Mutating a nanobody against a cyanobacterial DUF4258 protein

The surface that the nanobody covers on this DUF4258 domain-containing protein from Cyanophyceae is assembled from an acidic loop near the N terminus, the end of a helix, and neighboring strands and loops. All structures and outcomes described here are computed predictions, untested by experiment. Both chains are numbered sequentially, without an antibody numbering scheme.

Target: MNTHKQIQQIAATDELLDQAITLTPIRKPKDLNHLQRRQQQRAISNDMIRVAIAYGQQRSDRHGAIIYTLSDRQLKTSPYAKFTDTLRGLQVICLQDFQNLQILTTYWNFDSKRKARK

Starting nanobody: EVQLQASGGGFVQPGGSLRLSCAASGADFNLPAMGWFRQAPGKEREFVSAINLRIFTKHYYADSVKGRFTISRDNSKNTVYLQMNSLRAEDTATYYCAWLYLLRGEPKAPYWGQGTQVTVSS

The two are predicted to dock like this:
């Protein structure tokens, strides 16, 4: 069973994930380079987005977006700890509209993905 | 690394009320969920209540405390409260707050705080 399917199995039972959130990713702009788009397409599932929203470190920017980041700290005390190599560095940027989240973008922070060296 | 400090226990007569507090030290308010377990002498630790701390707050209660206990949070202090009303002798236990998650309704708590004693007696 591949890693994405193992994450999906845990996520299906995880009551902290909001399975009712409508995930509407913004269509990728043409100025995203082709290589970055392929890396994102290969690595980010809806379940991984939900994990980041439930367990990621949350911060707000000054335009009202909410940013969730999966770090090693967040992952090691979650049900997804053994998938840290797969999940670290995932960032999800959202807007909250009443009781809904709209996904503006998702991407990998490559410094976190490689694990900080210093 | 995360430290959880429970407080607010004490002695109370049946029918009385107590409010427990759980403060998370060194952690920001990004914890996914916090909750309470209790253990009476000679018994196994049992789940009491939990609150999901993320965008869509959800409250969880063991059947034995529904309608009598209310879990809540204080966003400004990384603190979770358990309001315990209509206390009974069987609520006598050490109460532990915990960082937790729930899989198929089964709570798992990777970290436990120190306990606070609740004694309900005539």
């Amino acid at each position: 069973m591949n890693t994405h399917k193992q994450i999906q199995q845990i996520a299906a039972t995880d009551e902290l994930l909001d399975q009712a959130i409508t995930l509407t990713p913004i269509r990728k702009p043409k100025d995203l380079n082709h290589l970055q788009r392929r890396q994102q397409q290969r690595a980010i599932s809806n379940d991984m987005i939900r994990v980041a929203i439930a367990y990621g470190q949350q911060r707000s920017d000054r335009h009202g977006a909410i940013i969730y980041t999966l770090s090693d700290r967040q992952l090691k005390t979650s049900p997804y700890a053994k998938f840290t190599d797969t999940l670290r560095g995932l960032q999800v940027i959202c807007l909250q509209d009443f009781q809904n989240l709209q996904i503006l973008t998702t991407y990998w922070n490559f410094d976190s993905k490689r694990k900080a060296r210093k | 690394e995360v430290q959880l400090q429970a407080s607010g226990g004490g002695f109370v007569q049946p029918g009385g009320s107590l409010r427990l507090s759980c403060a998370a030290s060194g952690a920001d308010f990004n914890l996914p969920a916090m909750g309470w377990f209790r253990q009476a002498p000679g018994k196994e630790r049992e789940f009491v209540s939990a609150i999901n701390l993320r965008i869509f707050t959800k409250h969880y209660y063991a059947d034995s405390v529904k309608g009598r206990f209310t879990i809540s949070r204080d966003n400004s202090k990384n603190t979770v409260y358990l309001q315990m009303n209509s206390l009974r002798a069987e609520d006598t236990a050490t109460y532990y707050c915990a960082w937790l998650y729930l899989l198929r309704g089964e709570p798992k708590a990777p970290y436990w705080g120190q306990g606070t004693q609740v004694t309900v007696s005539s």

Each variant is compared with the parent sequence, the best design up to that point. Mutated residues always belong to the nanobody, and the residues they touch belong to the target.

The first variant has serine in place of Asn52, methionine in place of Phe56, valine in place of Leu102 and lysine in place of Leu103. Asn52 rests on the target's Leu16, Phe56 on Asp18, Ile21, Gln99 and Leu101, and Leu103 on Asp14 and Pro79, while Leu102 pairs its backbone with Glu15. Predicted affinity turns out much lower. No reliable complex emerges, perhaps because packing is disturbed in both CDR2 and CDR3.

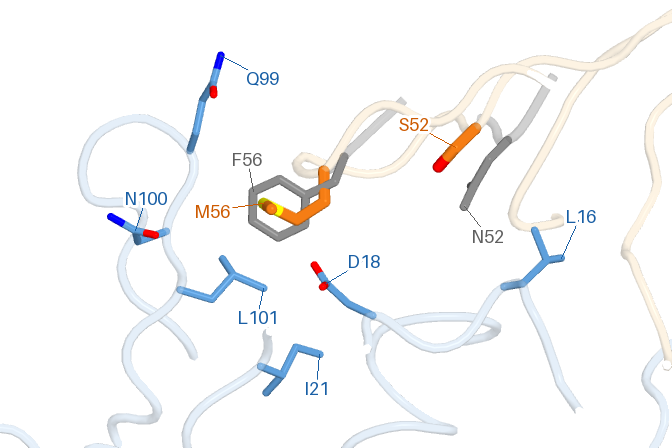
Methionine for Phe56 and serine for Asn52 near the target's Leu16, Asp18 and Ile21, with old side chains gray, new ones orange and target residues blue. Only one of the repeated predictions is pictured each time, with dashes for its possible hydrogen bonds; the text goes by what most predictions agree on, which may be fewer bonds.

Next, lysine stands in place of Asn30, which hydrogen-bonds to the backbone of the target's Gln58, and threonine in place of Leu102, which lies against Glu15. Modelled binding is greatly reduced, and the nanobody finds no convincing position. Threonine offers less nonpolar surface than leucine, but either mutation could be responsible.

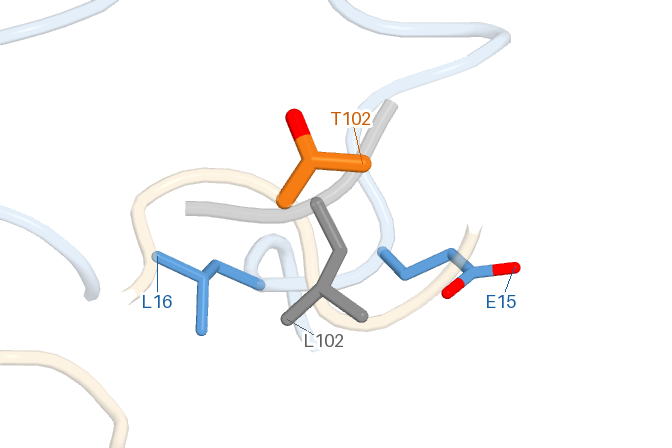
Threonine for Leu102 beside the target's Glu15 and Leu16.

Another variant puts glutamine in place of Ile55, valine in place of Phe56, isoleucine in place of Tyr101 and tyrosine in place of Gly105. Ile55 and Phe56 share the target's Leu101, Tyr101 lies against its Tyr55, Ser78 and Pro79, and the Gly105 backbone bonds to Glu15. The prediction is a large loss of affinity, with no dependable pose. Removing two aromatic rings and crowding a glycine position are both plausible costs.

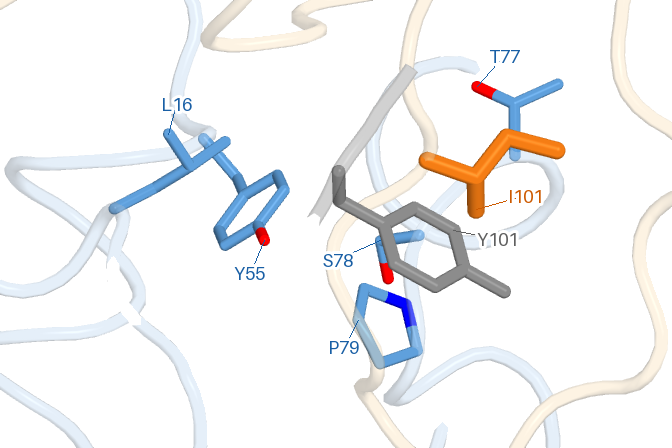
Isoleucine for Tyr101, overlaid on the parent's pose, near the target's Tyr55, Ser78 and Pro79.

Isoleucine in place of Leu102, the partner of Glu15, is then combined with phenylalanine in place of Tyr111, which has no regular target contact. Set against the parent sequence, this variant is predicted to bind better, and it becomes the new parent. Ile102 keeps the backbone bond and the packing, Phe111 makes no consistent contact, and the nanobody's Arg54 now touches the target's Tyr55. These modest differences do not clearly explain the gain.

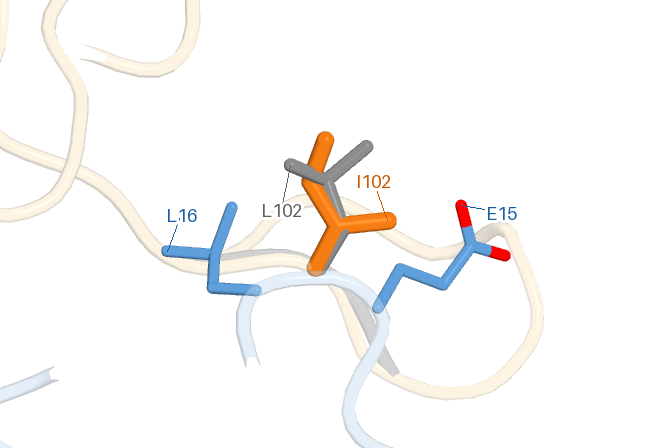
Isoleucine for Leu102 beside the target's Glu15 and Leu16.

The following variant has glutamine in place of both Phe56 and Leu103, isoleucine in place of Leu100 and methionine in place of Tyr101. Leu100 only grazes the target's Leu16, whereas Phe56 covers Asp18, Ile21 and Gln99, and Tyr101 and Leu103 both meet Pro79. Computed affinity turns out far lower, and the complex is ill defined. Flexible, polar glutamines are probably poor substitutes for nonpolar packing surfaces, although the other mutations may contribute.

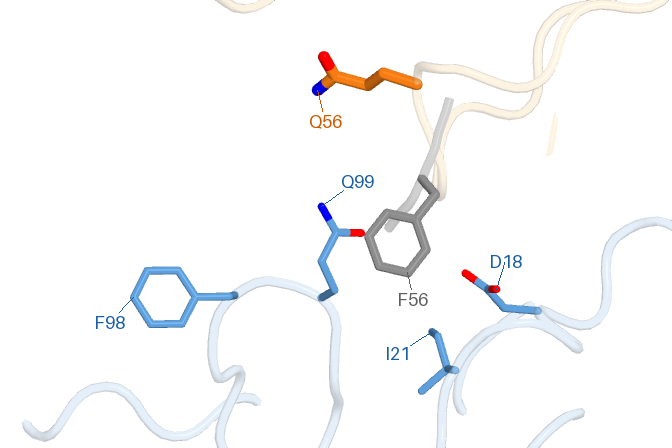
Glutamine for Phe56, overlaid on the parent's pose, near the target's Asp18, Ile21 and Gln99.

Aspartate in place of Arg54 is tried alone. The arginine hydrogen-bonds to the backbone of the target's Ile53 and Gly56 and leans on Ala54 and Tyr55. Predicted binding is sharply reduced, and no credible pose remains. The end of a helix exposes carbonyl oxygens that suit a long, positive hydrogen-bond donor. A short, negative aspartate would be expected to repel them.

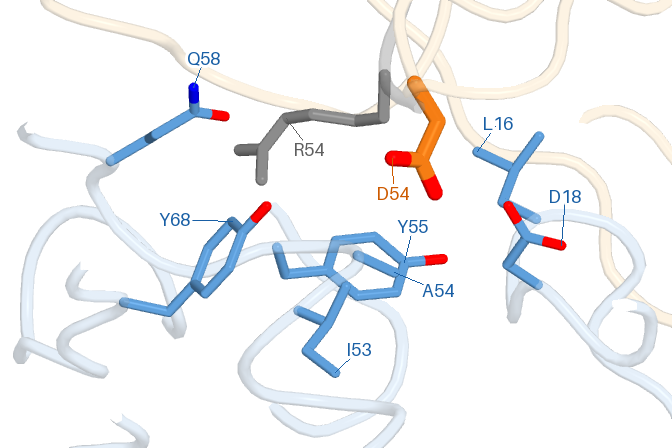
Aspartate for Arg54, overlaid on the parent's pose, near the target's Ile53, Ala54 and Tyr55.

Arginine in place of Asn30, the partner of Gln58, accompanies methionine in place of Tyr101, which spans the target's Tyr55, Ser78 and Pro79. The result is a predicted loss of affinity. Arg30 merely brushes Thr77, and Met101 retains only Pro79. The nanobody's Tyr60 gains contact with Leu16, but its Trp99 and Pro110 leave Thr77. A thin methionine chain probably cannot cover the patch as a ring does, though its effect is not isolated.

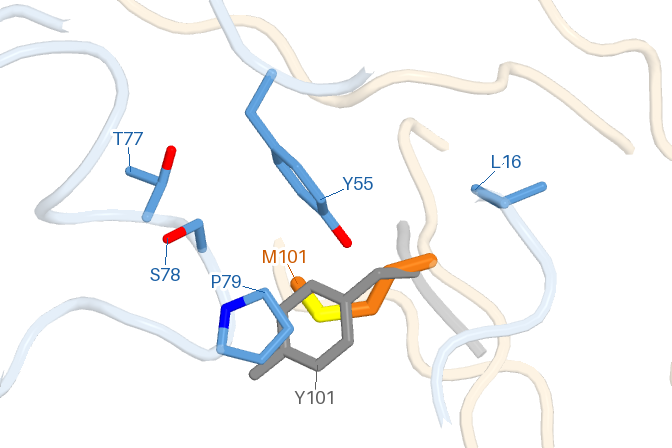
Methionine for Tyr101 near the target's Tyr55, Ser78 and Pro79.

The next variant carries phenylalanine in place of Leu100, at the fringe of Leu16, and leucine in place of Tyr101, on the Pro79 patch. Its modelled binding is far inferior to the parent's, with no trustworthy placement. Leucine is hydrophobic but lacks a flat face, which may matter here. The larger residue at position 100 could also distort the loop.

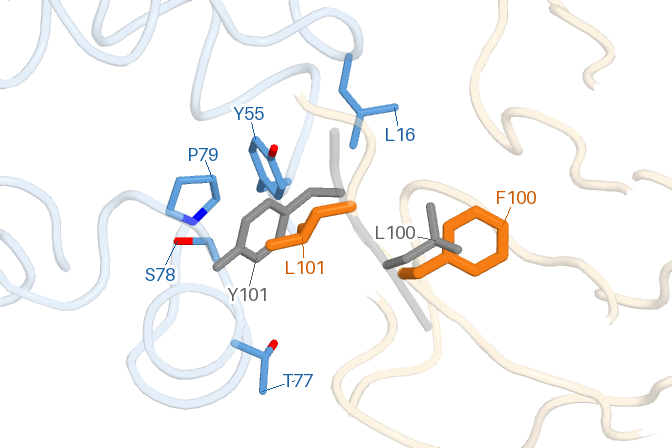
Leucine for Tyr101 and phenylalanine for Leu100 near the target's Leu16, Tyr55 and Pro79.

Four CDR3 mutations come together: arginine in place of Leu100, isoleucine in place of both Leu103 and Gly105, and asparagine in place of Arg104. Leu100 skims the target's Leu16, Leu103 touches Asp14 and Pro79, and the backbones of Arg104 and Gly105 bond to Thr13 and Glu15. Predicted affinity turns out much lower, and no clear pose is found. Backbone bonds depend on loop shape, which these mutations may alter, especially where a branched residue replaces glycine.

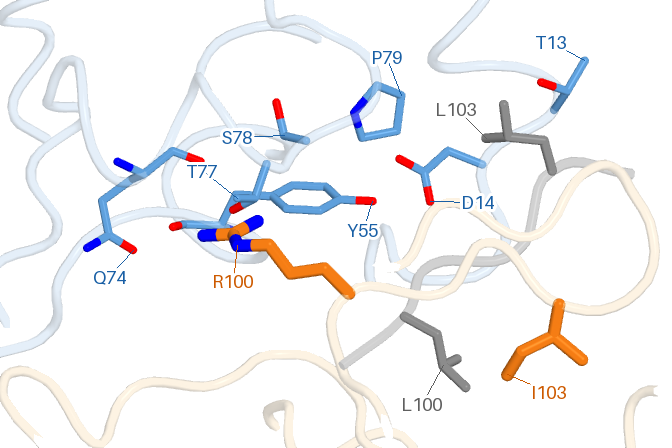
Isoleucine for Leu103 and arginine for Leu100, overlaid on the parent's pose, near the target's Asp14, Thr77 and Pro79.

Tyrosine in place of Ile55 changes a CDR2 residue that, in the current parent, touches only the target's Leu101. Predicted binding is enhanced, and the mutation is carried forward. The tyrosine hydrogen-bonds to Asp18 and packs against Asp18, Ile53, Gln96, Gln99 and Leu101, although the adjacent Phe56 gives up Ile21. The ring appears to fill space that isoleucine leaves open, while its hydroxyl suits the acidic rim.

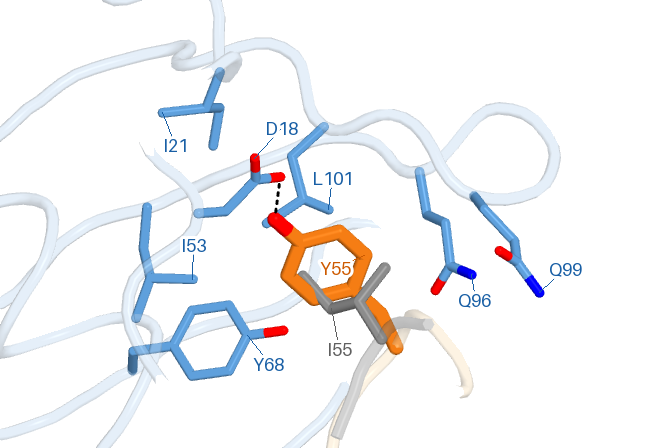
Tyrosine for Ile55 among the target's Asp18, Ile53, Gln96, Gln99 and Leu101.

Proline in place of Tyr101 is another single mutation, again at the residue facing the target's Tyr55, Ser78 and Pro79. It brings a large computed loss of affinity and leaves the pose uncertain. Proline both removes the aromatic ring and constrains the backbone beside the segment that pairs with Glu15, and either effect could explain the result.

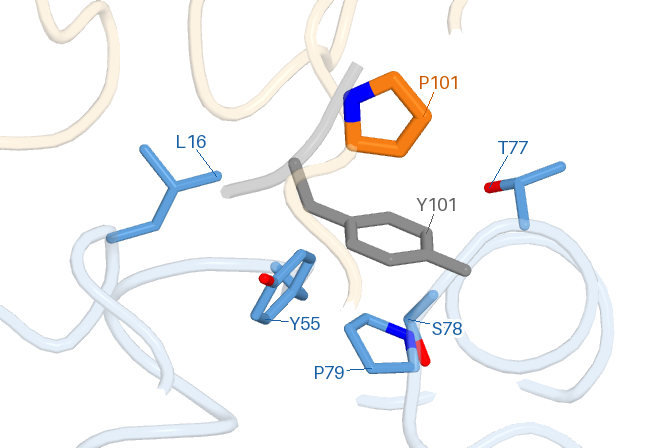
Proline for Tyr101 near the target's Tyr55, Ser78 and Pro79.

A further variant has phenylalanine in place of the nanobody's Tyr55, asparagine in place of Thr57, isoleucine in place of Tyr101 and tryptophan in place of Phe111. The two tyrosines hold the Asp18 and Pro79 sites, Thr57 grazes Gln99, and Phe111 by now rests on Thr77. Its predicted binding is much weaker than the parent's. Phe55 touches Asp18, Ile21 and Ile53 without a hydrogen bond, Ile101 keeps only Pro79, and Asn57 and Trp111 make no lasting contact. Asn30 also leaves Gln58. New packing elsewhere on Leu16 and Thr77 apparently cannot compensate.

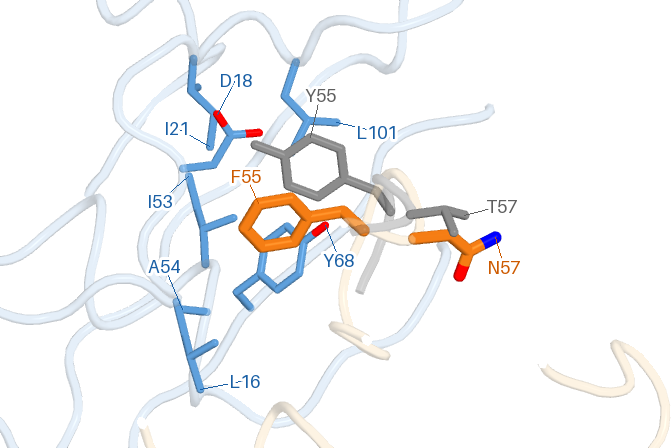
Phenylalanine for Tyr55 and asparagine for Thr57 near the target's Asp18, Ile21 and Ile53.

Phenylalanine in place of Tyr55, the partner of Asp18, is next paired with tyrosine in place of Ile102, the partner of Glu15. Modelled affinity turns out far lower. Tyr102 preserves both the backbone bond and the packing, but Phe55 touches only Leu101, and the framework residue Tyr60 loses its bond to the Glu15 backbone. The missing hydroxyl at position 55 is a likely cause, although the bulk of Tyr102 may share the blame.

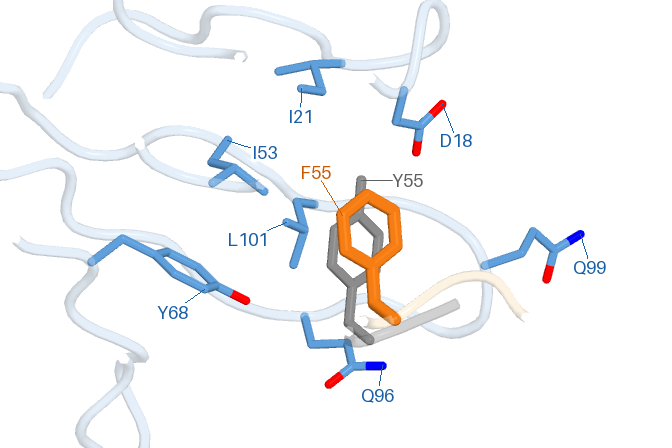
Phenylalanine for Tyr55 near the target's Asp18, Gln96 and Leu101.

Histidine in place of Arg54 comes with valine in place of both Phe56 and Leu100, and serine in place of Tyr101. The original residues respectively bond to the helix end, cover Asp18 and Gln99, skim Leu16 and occupy the Pro79 patch. Predicted binding is greatly reduced, with no well-defined complex. Every replacement is shorter, so several contacts probably fall out of reach together.

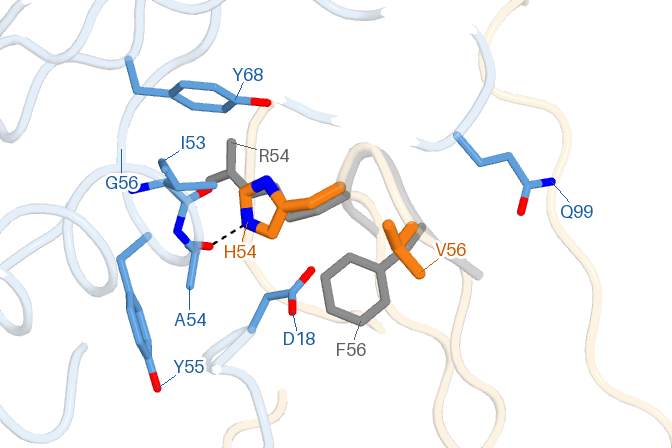
Histidine for Arg54 and valine for Phe56 near the target's Asp18, Ala54 and Gly56.

Proline in place of Asn30 is combined with histidine in place of Trp99, arginine in place of Lys108 and tyrosine in place of Phe111. Asn30 bonds to the target's Gln58 and Phe111 touches Thr77, while the other two have no regular partner in this parent. The prediction is a gain in affinity, and all four mutations are retained. The restored Tyr111 stays on Thr77, and the other new residues make no persistent contact. The Gln58 bond is thus dispensable in this setting, but the contacts do not explain the improvement.

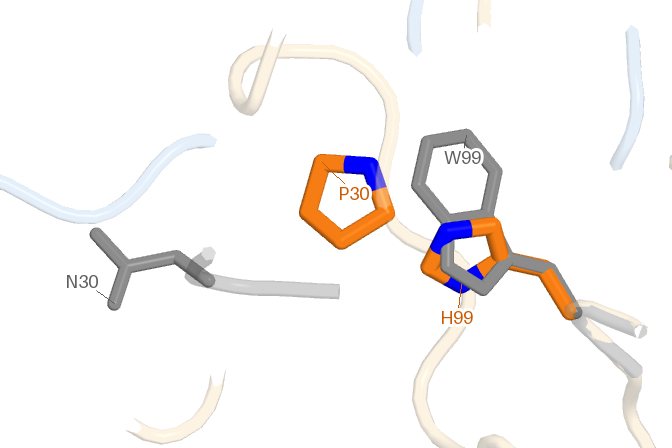
Proline for Asn30 and histidine for Trp99, with the old nanobody overlaid on the new pose and no target residue near enough to draw.

Another variant has valine in place of Phe29, phenylalanine in place of both Pro32 and Ile102, and valine in place of Leu103. Phe29 has no regular target contact, Pro32 sits against the target's Leu16, Ala54 and Tyr55, Ile102 pairs with Glu15, and Leu103 touches Asp14 and Pro79. Its computed binding is far inferior to the parent's. Val29 remains unengaged, Phe32 loses Ala54, Val103 loses Asp14, and Phe102 packs on Glu15 and Leu16 without the backbone bond. The backbone bonds of Arg104 and Gly105 vanish too. CDR3 seems to have slipped, at a cost that a new salt bridge from the nanobody's Lys58 to Glu15 does not repay.

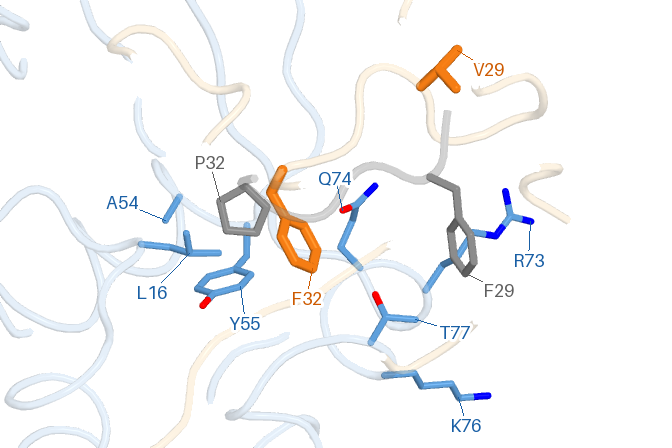
Phenylalanine for Pro32 and valine for Phe29 near the target's Leu16, Ala54 and Tyr55.

Valine in place of Arg54, which bonds to the backbone of Ile53, Ala54 and Gly56, is tried with tyrosine in place of Arg104, which pairs with Thr13. Predicted affinity turns out much lower. Tyr104 keeps the backbone bond and packing, whereas Val54 merely touches Ala54. The lost hydrogen bonds at the helix end are the likelier cause, in keeping with the aspartate result.

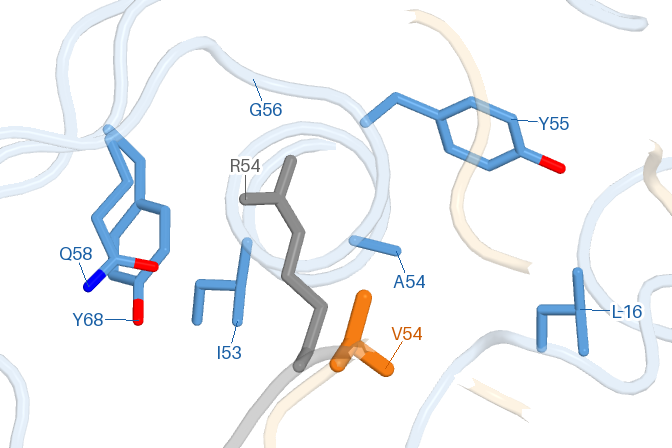
Valine for Arg54 near the target's Ile53, Ala54 and Gly56.

The best design is therefore the parent containing Pro30, Tyr55, His99, Ile102 and Arg108. It is predicted to bind far better than the starting nanobody, with a confidently modelled interface that also includes a salt bridge from its Asp28 to the target's Arg73 and hydrogen bonds from its Thr57 to Gln99.

Final nanobody: EVQLQASGGGFVQPGGSLRLSCAASGADFPLPAMGWFRQAPGKEREFVSAINLRYFTKHYYADSVKGRFTISRDNSKNTVYLQMNSLRAEDTATYYCAHLYILRGEPRAPYWGQGTQVTVSS

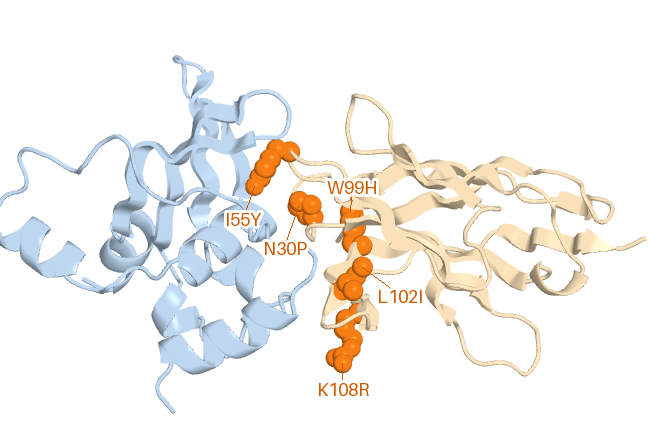
The final complex, with the target pale blue, the nanobody pale orange and side chains that differ from the start as orange spheres.

For this target, the predictions favor arginine at nanobody position 54, donating hydrogen bonds to the helix end, and tyrosine at 55, packing among nonpolar and amide groups while bonding to Asp18. They favor tyrosine at 101 against the target's Tyr55, Ser78 and Pro79, and a CDR3 whose backbone follows Thr13 and Glu15, with isoleucine or leucine at 102, leucine at 103 and glycine at 105. Pro32 and Phe56 also appear worth keeping, although, like most CDR3 residues, they are changed only in combination. The predictions argue against short or acidic residues at 54, removal of the hydroxyl at 55, nonaromatic residues at 101, and mutations that pull the CDR3 backbone away from the acidic loop.